The target is the sulfur carrier subunit of bacterial molybdopterin synthase, a small protein that delivers sulfur during molybdenum cofactor biosynthesis.

Target sequence: MDVLYFAWVRERIGLPKERIETTAATVAELVEELKAREERYEAAFADLSALRVAVDQELTDFDAPLAGVREVAFFPPMTGG

The starting binder is an antibody Fv: VH: QVQLQESGPGLVKPSETLSLTCTVSGFTISSHFDHWVRQAPGKGLEWLGVINFDGTAVYNTPFTSRLTISVDTSKNQFSLKLSSVTAADTAVYYCARGFYDTILHWGQGTLVTVSS VL: EIVLTQSPDFQSVTPKEKVTITCRASQSIIGDLHWYQQKPDQSPKLLIKHADDLESGIPSRFSGSGSGTDFTLTINSLEAEDAATYYCQQGYDWPLTFGQGTKLEIK

Computed backbone of the complex, before any changes:
């Protein structure tokens, strides 16, 4: 599946996107997989209450299932100008 | 299948407010980001601003004092109001829908001429 | 504000040739660079997102590459229907900005 990172999540990860092969069943499990990779992922996902997630562009929560999912996106709430 | 359609007056007098509405139809996403982009005749694309699904808006710097973008999720519409227009605001106005900073679908565009 | 500078501004090209268009950002945008095609009297159309991700339904002769500040759109074996103006757009930071455009004409 493709994993997308926006705003400060992208900046902490250092990539706008990456292709991930995973056996994670939920978004929360994928996040734990990502956090185990390197310190930058741990830092990006340290506080999930600061993040939103979309699965195939539909806003959802971290319990969302990943079966058949093509894309997961992580982003903060947008701050107004 | 996502379609965007701009609507509004094609002629606006100087100093008045340019007002456009975009109606979105077809497949929609719950985390949408709705943009306005314009193109003066023979010129390039100029990003005006965005409003997201929760109503938070960001405007391009030159427009912060006279541009308002709003969303009506119950009608699947978003709108643009640009106050105090001049001839320099004559352009084709595009509405567009995307995901965060990526513009995925564009409307057909509507020419707005600012003239007395 | 992040300025995107495209090169060239204009190119007259022969069908079946390889065409390369560049986009340079005034600061690193990591990989948040998107490419659009605009044919005469038409709306822009997304070709490539995040530097190298080809949008569904776009012909495989289009590809993108680059990271940081330097990005490239490549049309491998140009077709007559590819005569258009091409824009890059950064998604790294608000406000979003476009390059000035590159116009391709067919010889």

Residues are numbered sequentially along each chain. Binder residues are marked heavy or light, and unmarked ones belong to the target. The site has a hydrophobic center on the strands bearing F6, A54, A73 and F75. Around it lie the D56 to L59 loop, a helix carrying R10 and E11, the G14 to K17 stretch, and the tail containing M78.

None of these antibodies has been made or assayed, so every structure and outcome is a prediction. Each design is compared with the parent sequence, the best one so far.

## Design 1

Heavy S31Q with heavy V50N makes binding far less likely, by the model. In the parent sequence, heavy S31 hydrogen bonds to the Q57 backbone and heavy V50 rests against M78. The mutant cannot be placed reliably on the target, so its contacts offer no explanation.

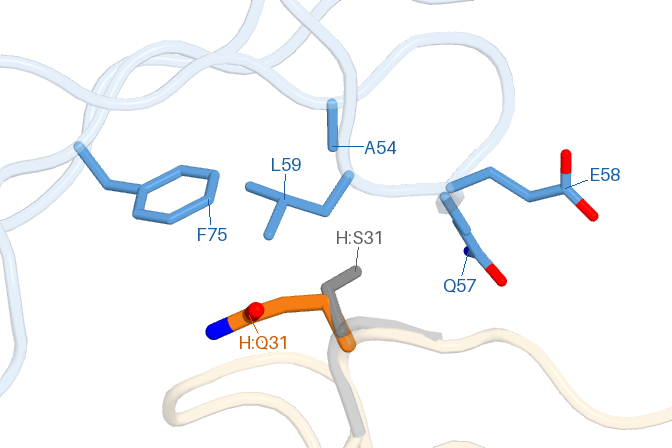
Heavy S31Q near Q57, E58 and L59, with the old side chain gray, the new one orange and target residues blue. These views use one predicted model apiece and draw its polar contacts as dashes; some don't hold up in repeat predictions, and the text doesn't count them.

## Design 2

With heavy D54M and light H50D, the antibody is predicted to be much less likely to bind. Methionine gives up the heavy D54 salt bridge to R52, and aspartate loses the light H50 contact with K17. The backbone bond from heavy A57 to G81 also goes. Neither mutation can be blamed alone.

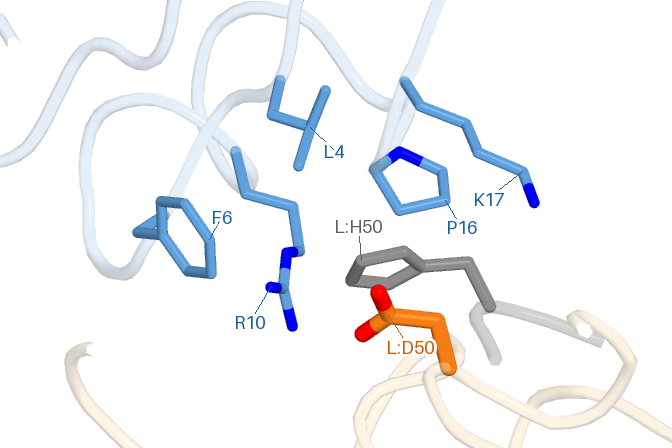
Light H50D beside F6, P16 and K17.

## Design 3

Heavy I29K, heavy F53Y and heavy D101T together raise the modelled likelihood of binding, and all three enter the parent sequence. Where isoleucine touched only Q57, heavy K29 lies along Q57 and E58 and hydrogen bonds to the D56 backbone. Heavy Y53 keeps a ring against L59. Heavy T101 surrenders a salt bridge to R10, and heavy D54 loses its own to R52. The fuller hold on the loop may outweigh these losses, though no mutation is isolated here.

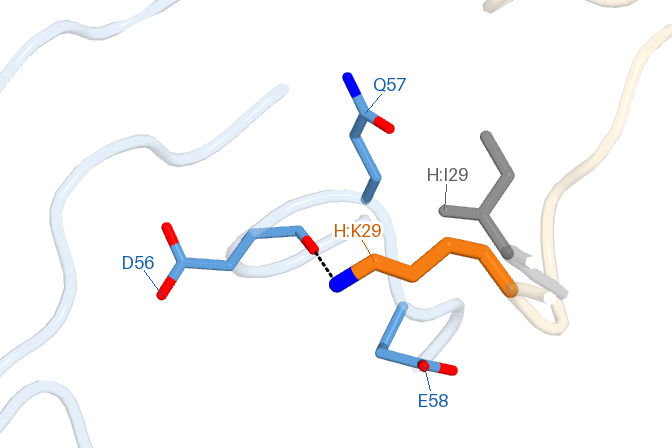
Heavy I29K alongside D56, Q57 and E58.

## Design 4

The model finds light H50V with light W94D far less likely to bind. Valine maintains the contact with P16 and adds K17, but aspartate abandons M78, which the tryptophan covered. Trading a broad ring for a small charge beside methionine is a plausible cause. The light D53 salt bridge to K17 is lost too.

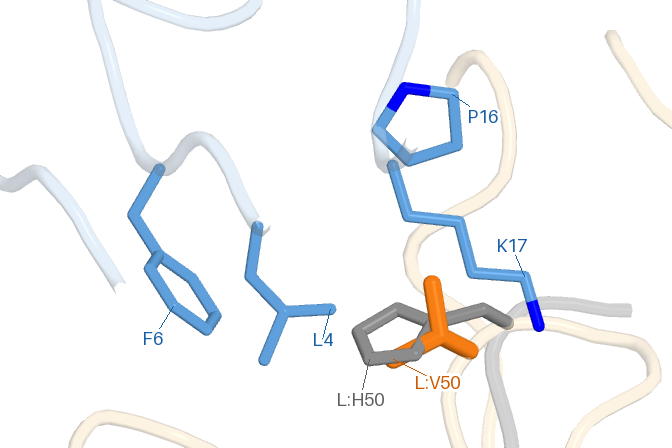
Light H50V near P16 and K17.

## Design 5

Pairing heavy F33Y with heavy Y53L sharply lowers the predicted chance of binding. Heavy Y33 still meets M78, whereas heavy L53 no longer holds L59. Both phenylalanine and tyrosine reach L59, suggesting that heavy position 53 suits a ring, although the new hydroxyl on heavy Y33 could also contribute.

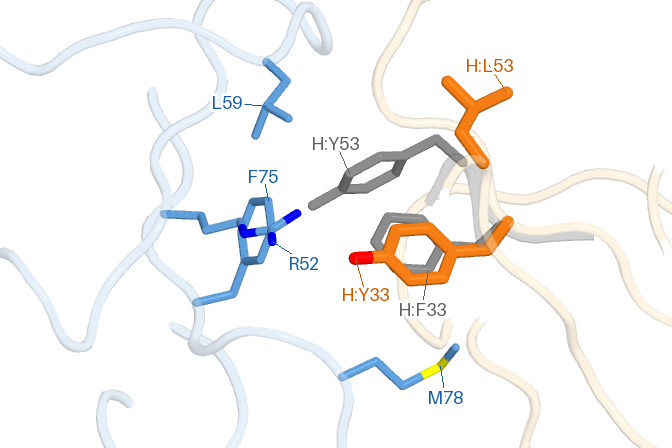
Heavy F33Y and heavy Y53L with R52, L59, F75 and M78.

## Design 6

Heavy K29V alone leaves the antibody far less likely to bind, by the model. Valine loses the lysine's contacts with D56, Q57 and E58, and neighboring heavy S30 loses its hydrogen bonds to E58 and L59. The starting isoleucine reached Q57 with those bonds intact, so valine may simply be too short to steady this loop.

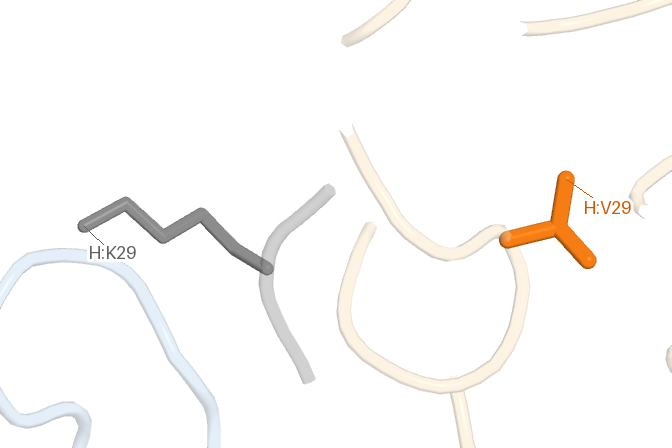
Heavy K29V, with the old binder laid onto the new pose and no target residue close enough to draw.

## Design 7

For heavy N52Y with heavy Y100W, binding is computed to be much less likely. Heavy N52 originally sits against M78, and heavy Y100 against F6, A7 and F75. The larger replacements might crowd the interface, but there is no trustworthy arrangement of the complex to confirm it.

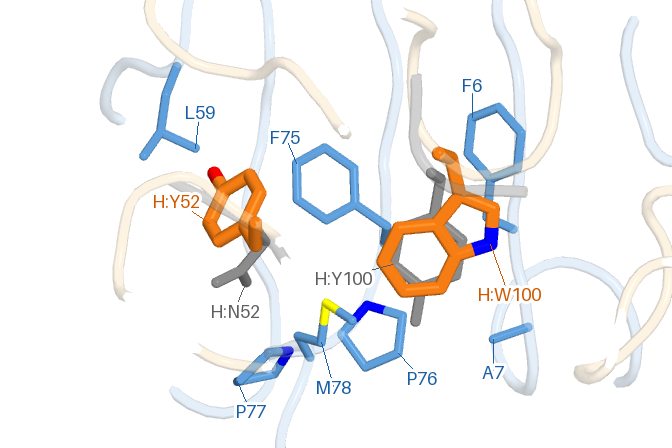
Heavy Y100W and heavy N52Y near F6, A7, F75 and M78.

## Design 8

Heavy K29N is about as likely to bind as the parent sequence, by the model, and lysine stays. Asparagine still lies against Q57 and E58, hydrogen bonding to Q57 in place of the D56 backbone. Engaging this loop therefore seems to matter more than carrying a positive charge.

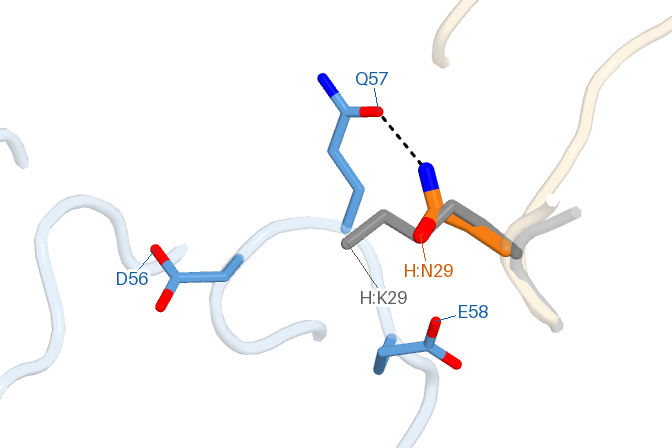
Heavy K29N beside D56, Q57 and E58.

## Design 9

Light Y92D makes the antibody more likely to bind in the model and is carried forward. Tyrosine contacted R10 and hydrogen bonded to E11. Aspartate keeps the backbone hydrogen bond to R10 and adds a salt bridge to it, apparently outweighing repulsion from nearby E11. The light I29 backbone now bonds to R10 as well, while light I30 reaches G14 and heavy Y100 reaches P76.

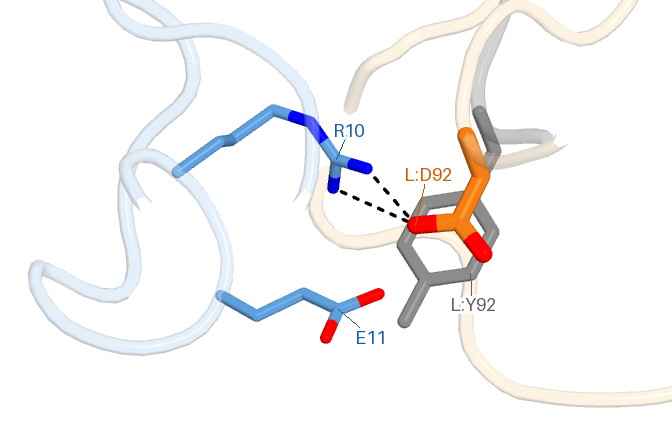
Light Y92D with R10 and E11.

## Design 10

Heavy F99Y reduces the predicted likelihood of binding. Phenylalanine spans F6, A54, Q57, A73 and F75, but tyrosine loses both aromatic partners, F6 and F75. Adjacent heavy Y100 also lets go of P76. The added hydroxyl probably fits poorly in this largely nonpolar patch and shifts the ring.

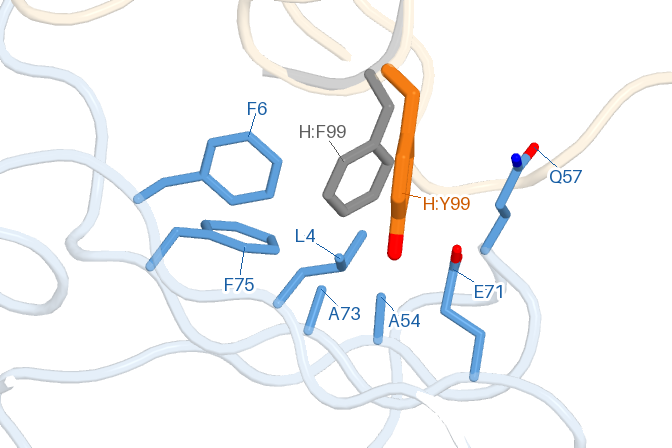
Heavy F99Y among F6, A54, Q57, A73 and F75.

## Design 11

Combining heavy T102Q and light I30Y gives a design far less likely to bind, by the model. Glutamine makes fuller contact with F6, and tyrosine meets R10, E11 and G14 as isoleucine did, so these contacts do not explain the drop. The cost may be indirect, since hydrogen bonds from heavy Y100 to P76 and light I29 to R10 disappear.

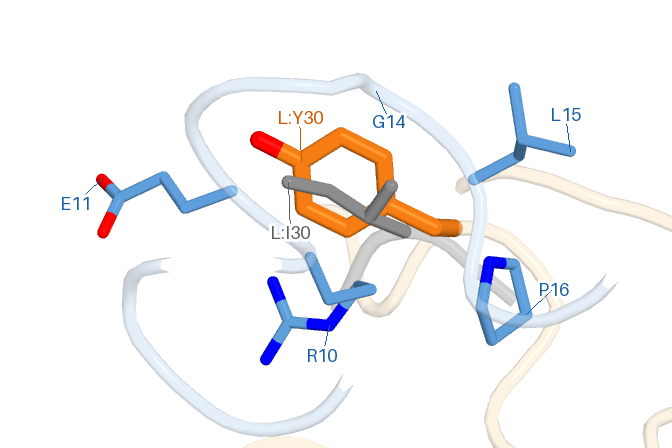
Light I30Y near R10, E11 and G14.

## Design 12

Heavy S30A with light G31A is predicted to be less likely to bind. Heavy A30 lacks the serine hydroxyl and loses the hydrogen bonds to E58 and L59. Light A31 leans more fully on P16, but light H50 and light D52 release K17. New bonds from heavy S31 to L59 and light D53 to K17 seem insufficient compensation.

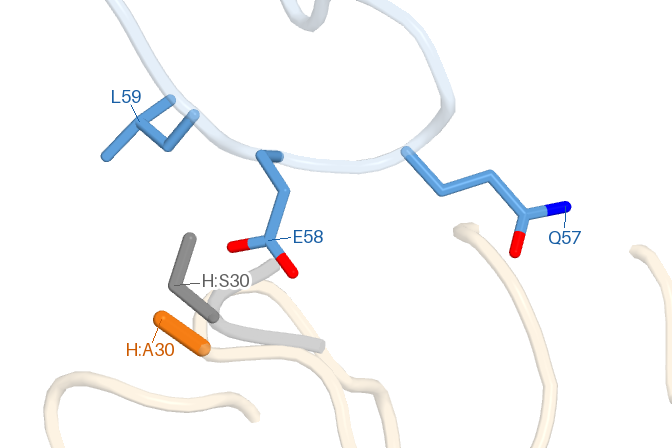
Heavy S30A beside Q57, E58 and L59.

## Design 13

With heavy K29H, light I30G and light D92E, the modelled chance of binding falls steeply. Histidine still engages Q57 and E58, though not D56. Glycine, having no side chain, forfeits the contacts with R10, E11 and G14. Glutamate preserves the R10 salt bridge but not the backbone hydrogen bond. A looser fit around R10 is one reasonable reading.

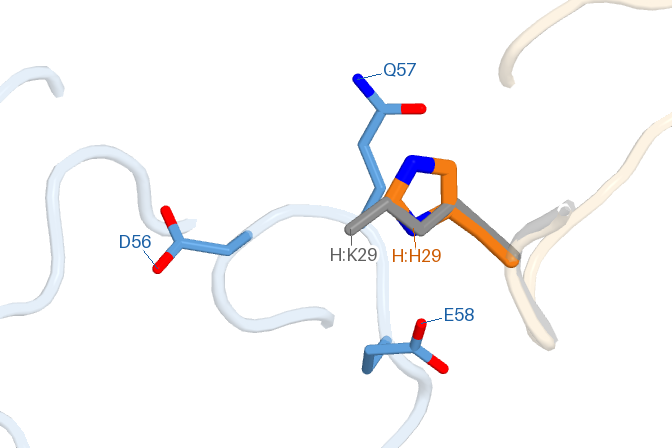
Heavy K29H with D56, Q57 and E58.

## Design 14

Heavy V50L, heavy Y100L and light D92T make binding far less likely in the model. Heavy L50 only grazes M78. Heavy L100 retains F6 and F75 but loses A7 and P76, including the hydrogen bond to the P76 backbone. Neutral light T92 cannot form the R10 salt bridge. Any of these losses could contribute.

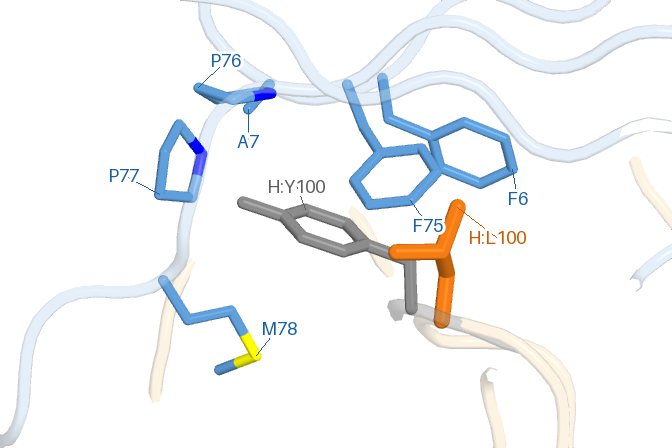
Heavy Y100L near F6, A7, F75 and P76.

## Design 15

Heavy S31A with heavy F33W is more likely to bind, by the model, and becomes the parent sequence. Alanine nestles against Q57 and L59, bonding to Q57 backbone to backbone. Tryptophan contacts F75, where phenylalanine contacted M78. Heavy Y53 also gains F75 and heavy Y100 gains M78, although heavy V50 leaves M78 and light D52 loses its K17 salt bridge. Fuller aromatic coverage of F75 may explain the pair's benefit.

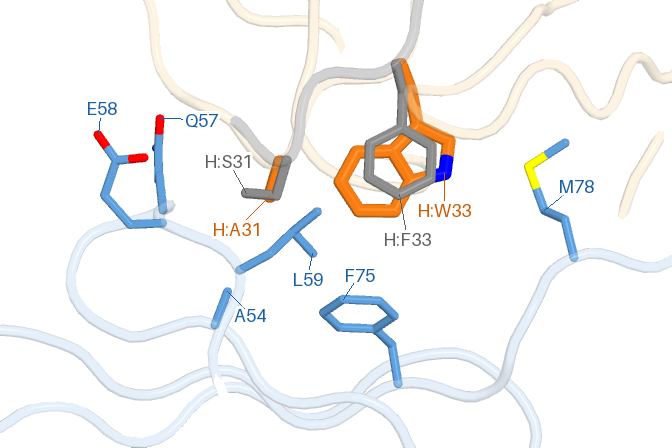
Heavy S31A and heavy F33W with Q57, L59, F75 and M78.

## Design 16

Heavy T28S leaves the predicted likelihood of binding essentially unchanged, so threonine remains. Both residues merely brush E58, suggesting that the threonine methyl group does little at this edge of the interface.

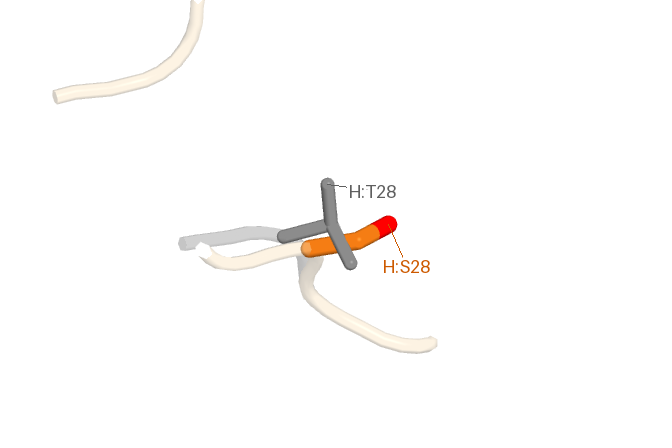
Heavy T28S, with no target residue near enough to draw.

## Design 17

The model rates heavy N52M less likely to bind. Methionine contacts M78 just as asparagine did, but heavy W33 now touches M78 too and heavy Y53 loses F75. The longer side chain may disturb the neighboring rings.

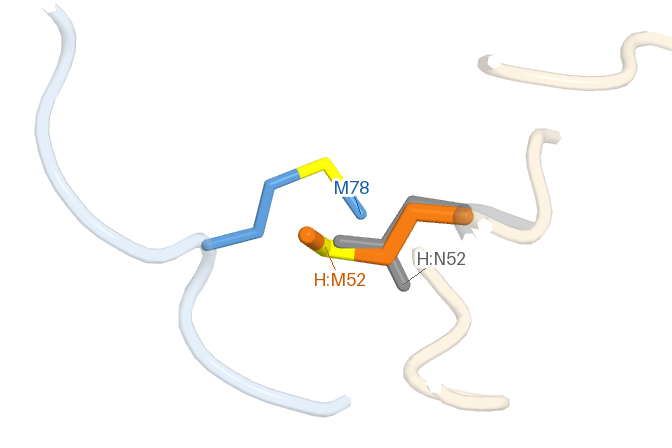
Heavy N52M beside M78.

## Design 18

Heavy K29V with the reversion light D92Y is much less likely to bind, by the model. Valine again loses Q57 and E58, and the heavy S30 hydrogen bonds vanish with them. Tyrosine recovers its bond to E11 at the expense of the R10 salt bridge. Both effects agree with the single mutations in designs 6 and 9.

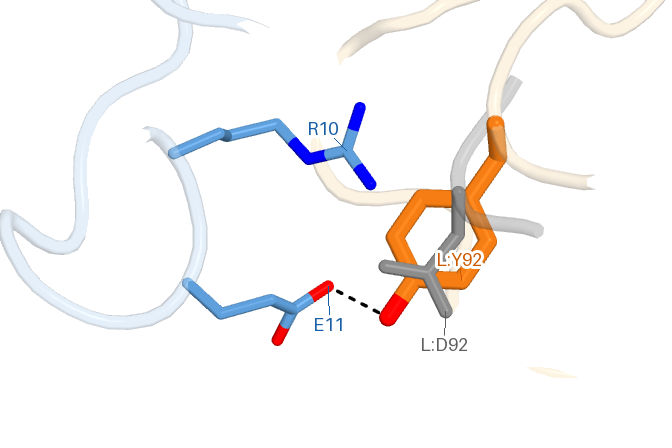
Light D92Y next to R10 and E11.

## What the target favors

Design 15 is the best overall and is predicted to be far more likely to bind than the start, with a confidently modelled interface. It carries heavy I29K, S31A, F33W, F53Y and D101T, plus light Y92D.

Final sequence: VH: QVQLQESGPGLVKPSETLSLTCTVSGFTKSAHWDHWVRQAPGKGLEWLGVINYDGTAVYNTPFTSRLTISVDTSKNQFSLKLSSVTAADTAVYYCARGFYTTILHWGQGTLVTVSS VL: EIVLTQSPDFQSVTPKEKVTITCRASQSIIGDLHWYQQKPDQSPKLLIKHADDLESGIPSRFSGSGSGTDFTLTINSLEAEDAATYYCQQGDDWPLTFGQGTKLEIK

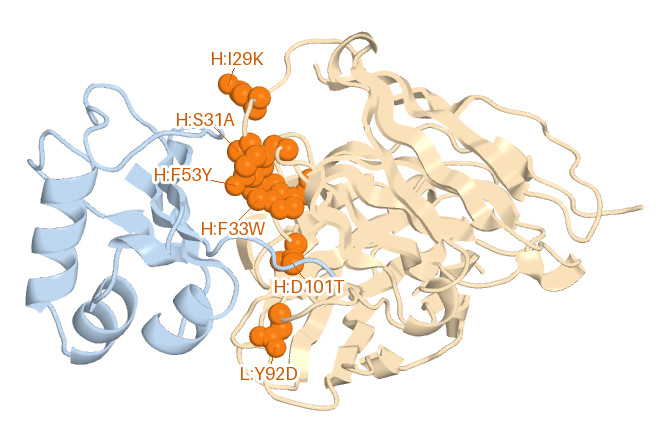
The whole final complex, with the target pale blue, the binder pale orange and side chains that differ from the start as orange spheres.

The predictions favor aromatic cover over the hydrophobic center. Heavy F99 and Y100 lie across F6 and F75, heavy W33 and Y53 add to F75, and light W94 joins compact heavy N52 at M78. Along the Q57 to L59 loop, they favor a side chain at heavy position 29 that engages Q57 and E58, either lysine or asparagine, followed by hydrogen-bonding heavy S30 and a small residue at heavy position 31. At R10, they favor aspartate at light position 92, supported by acidic light D32 and hydrophobic light I30.

The clearest things to avoid, each shown by a single mutation, are valine at heavy position 29, tyrosine at heavy 99 and methionine at heavy 52. Removing the rings at heavy 53, heavy 100 or light 94, or replacing heavy S30 or light I30, also looks unfavorable, though that evidence comes only from combined mutations.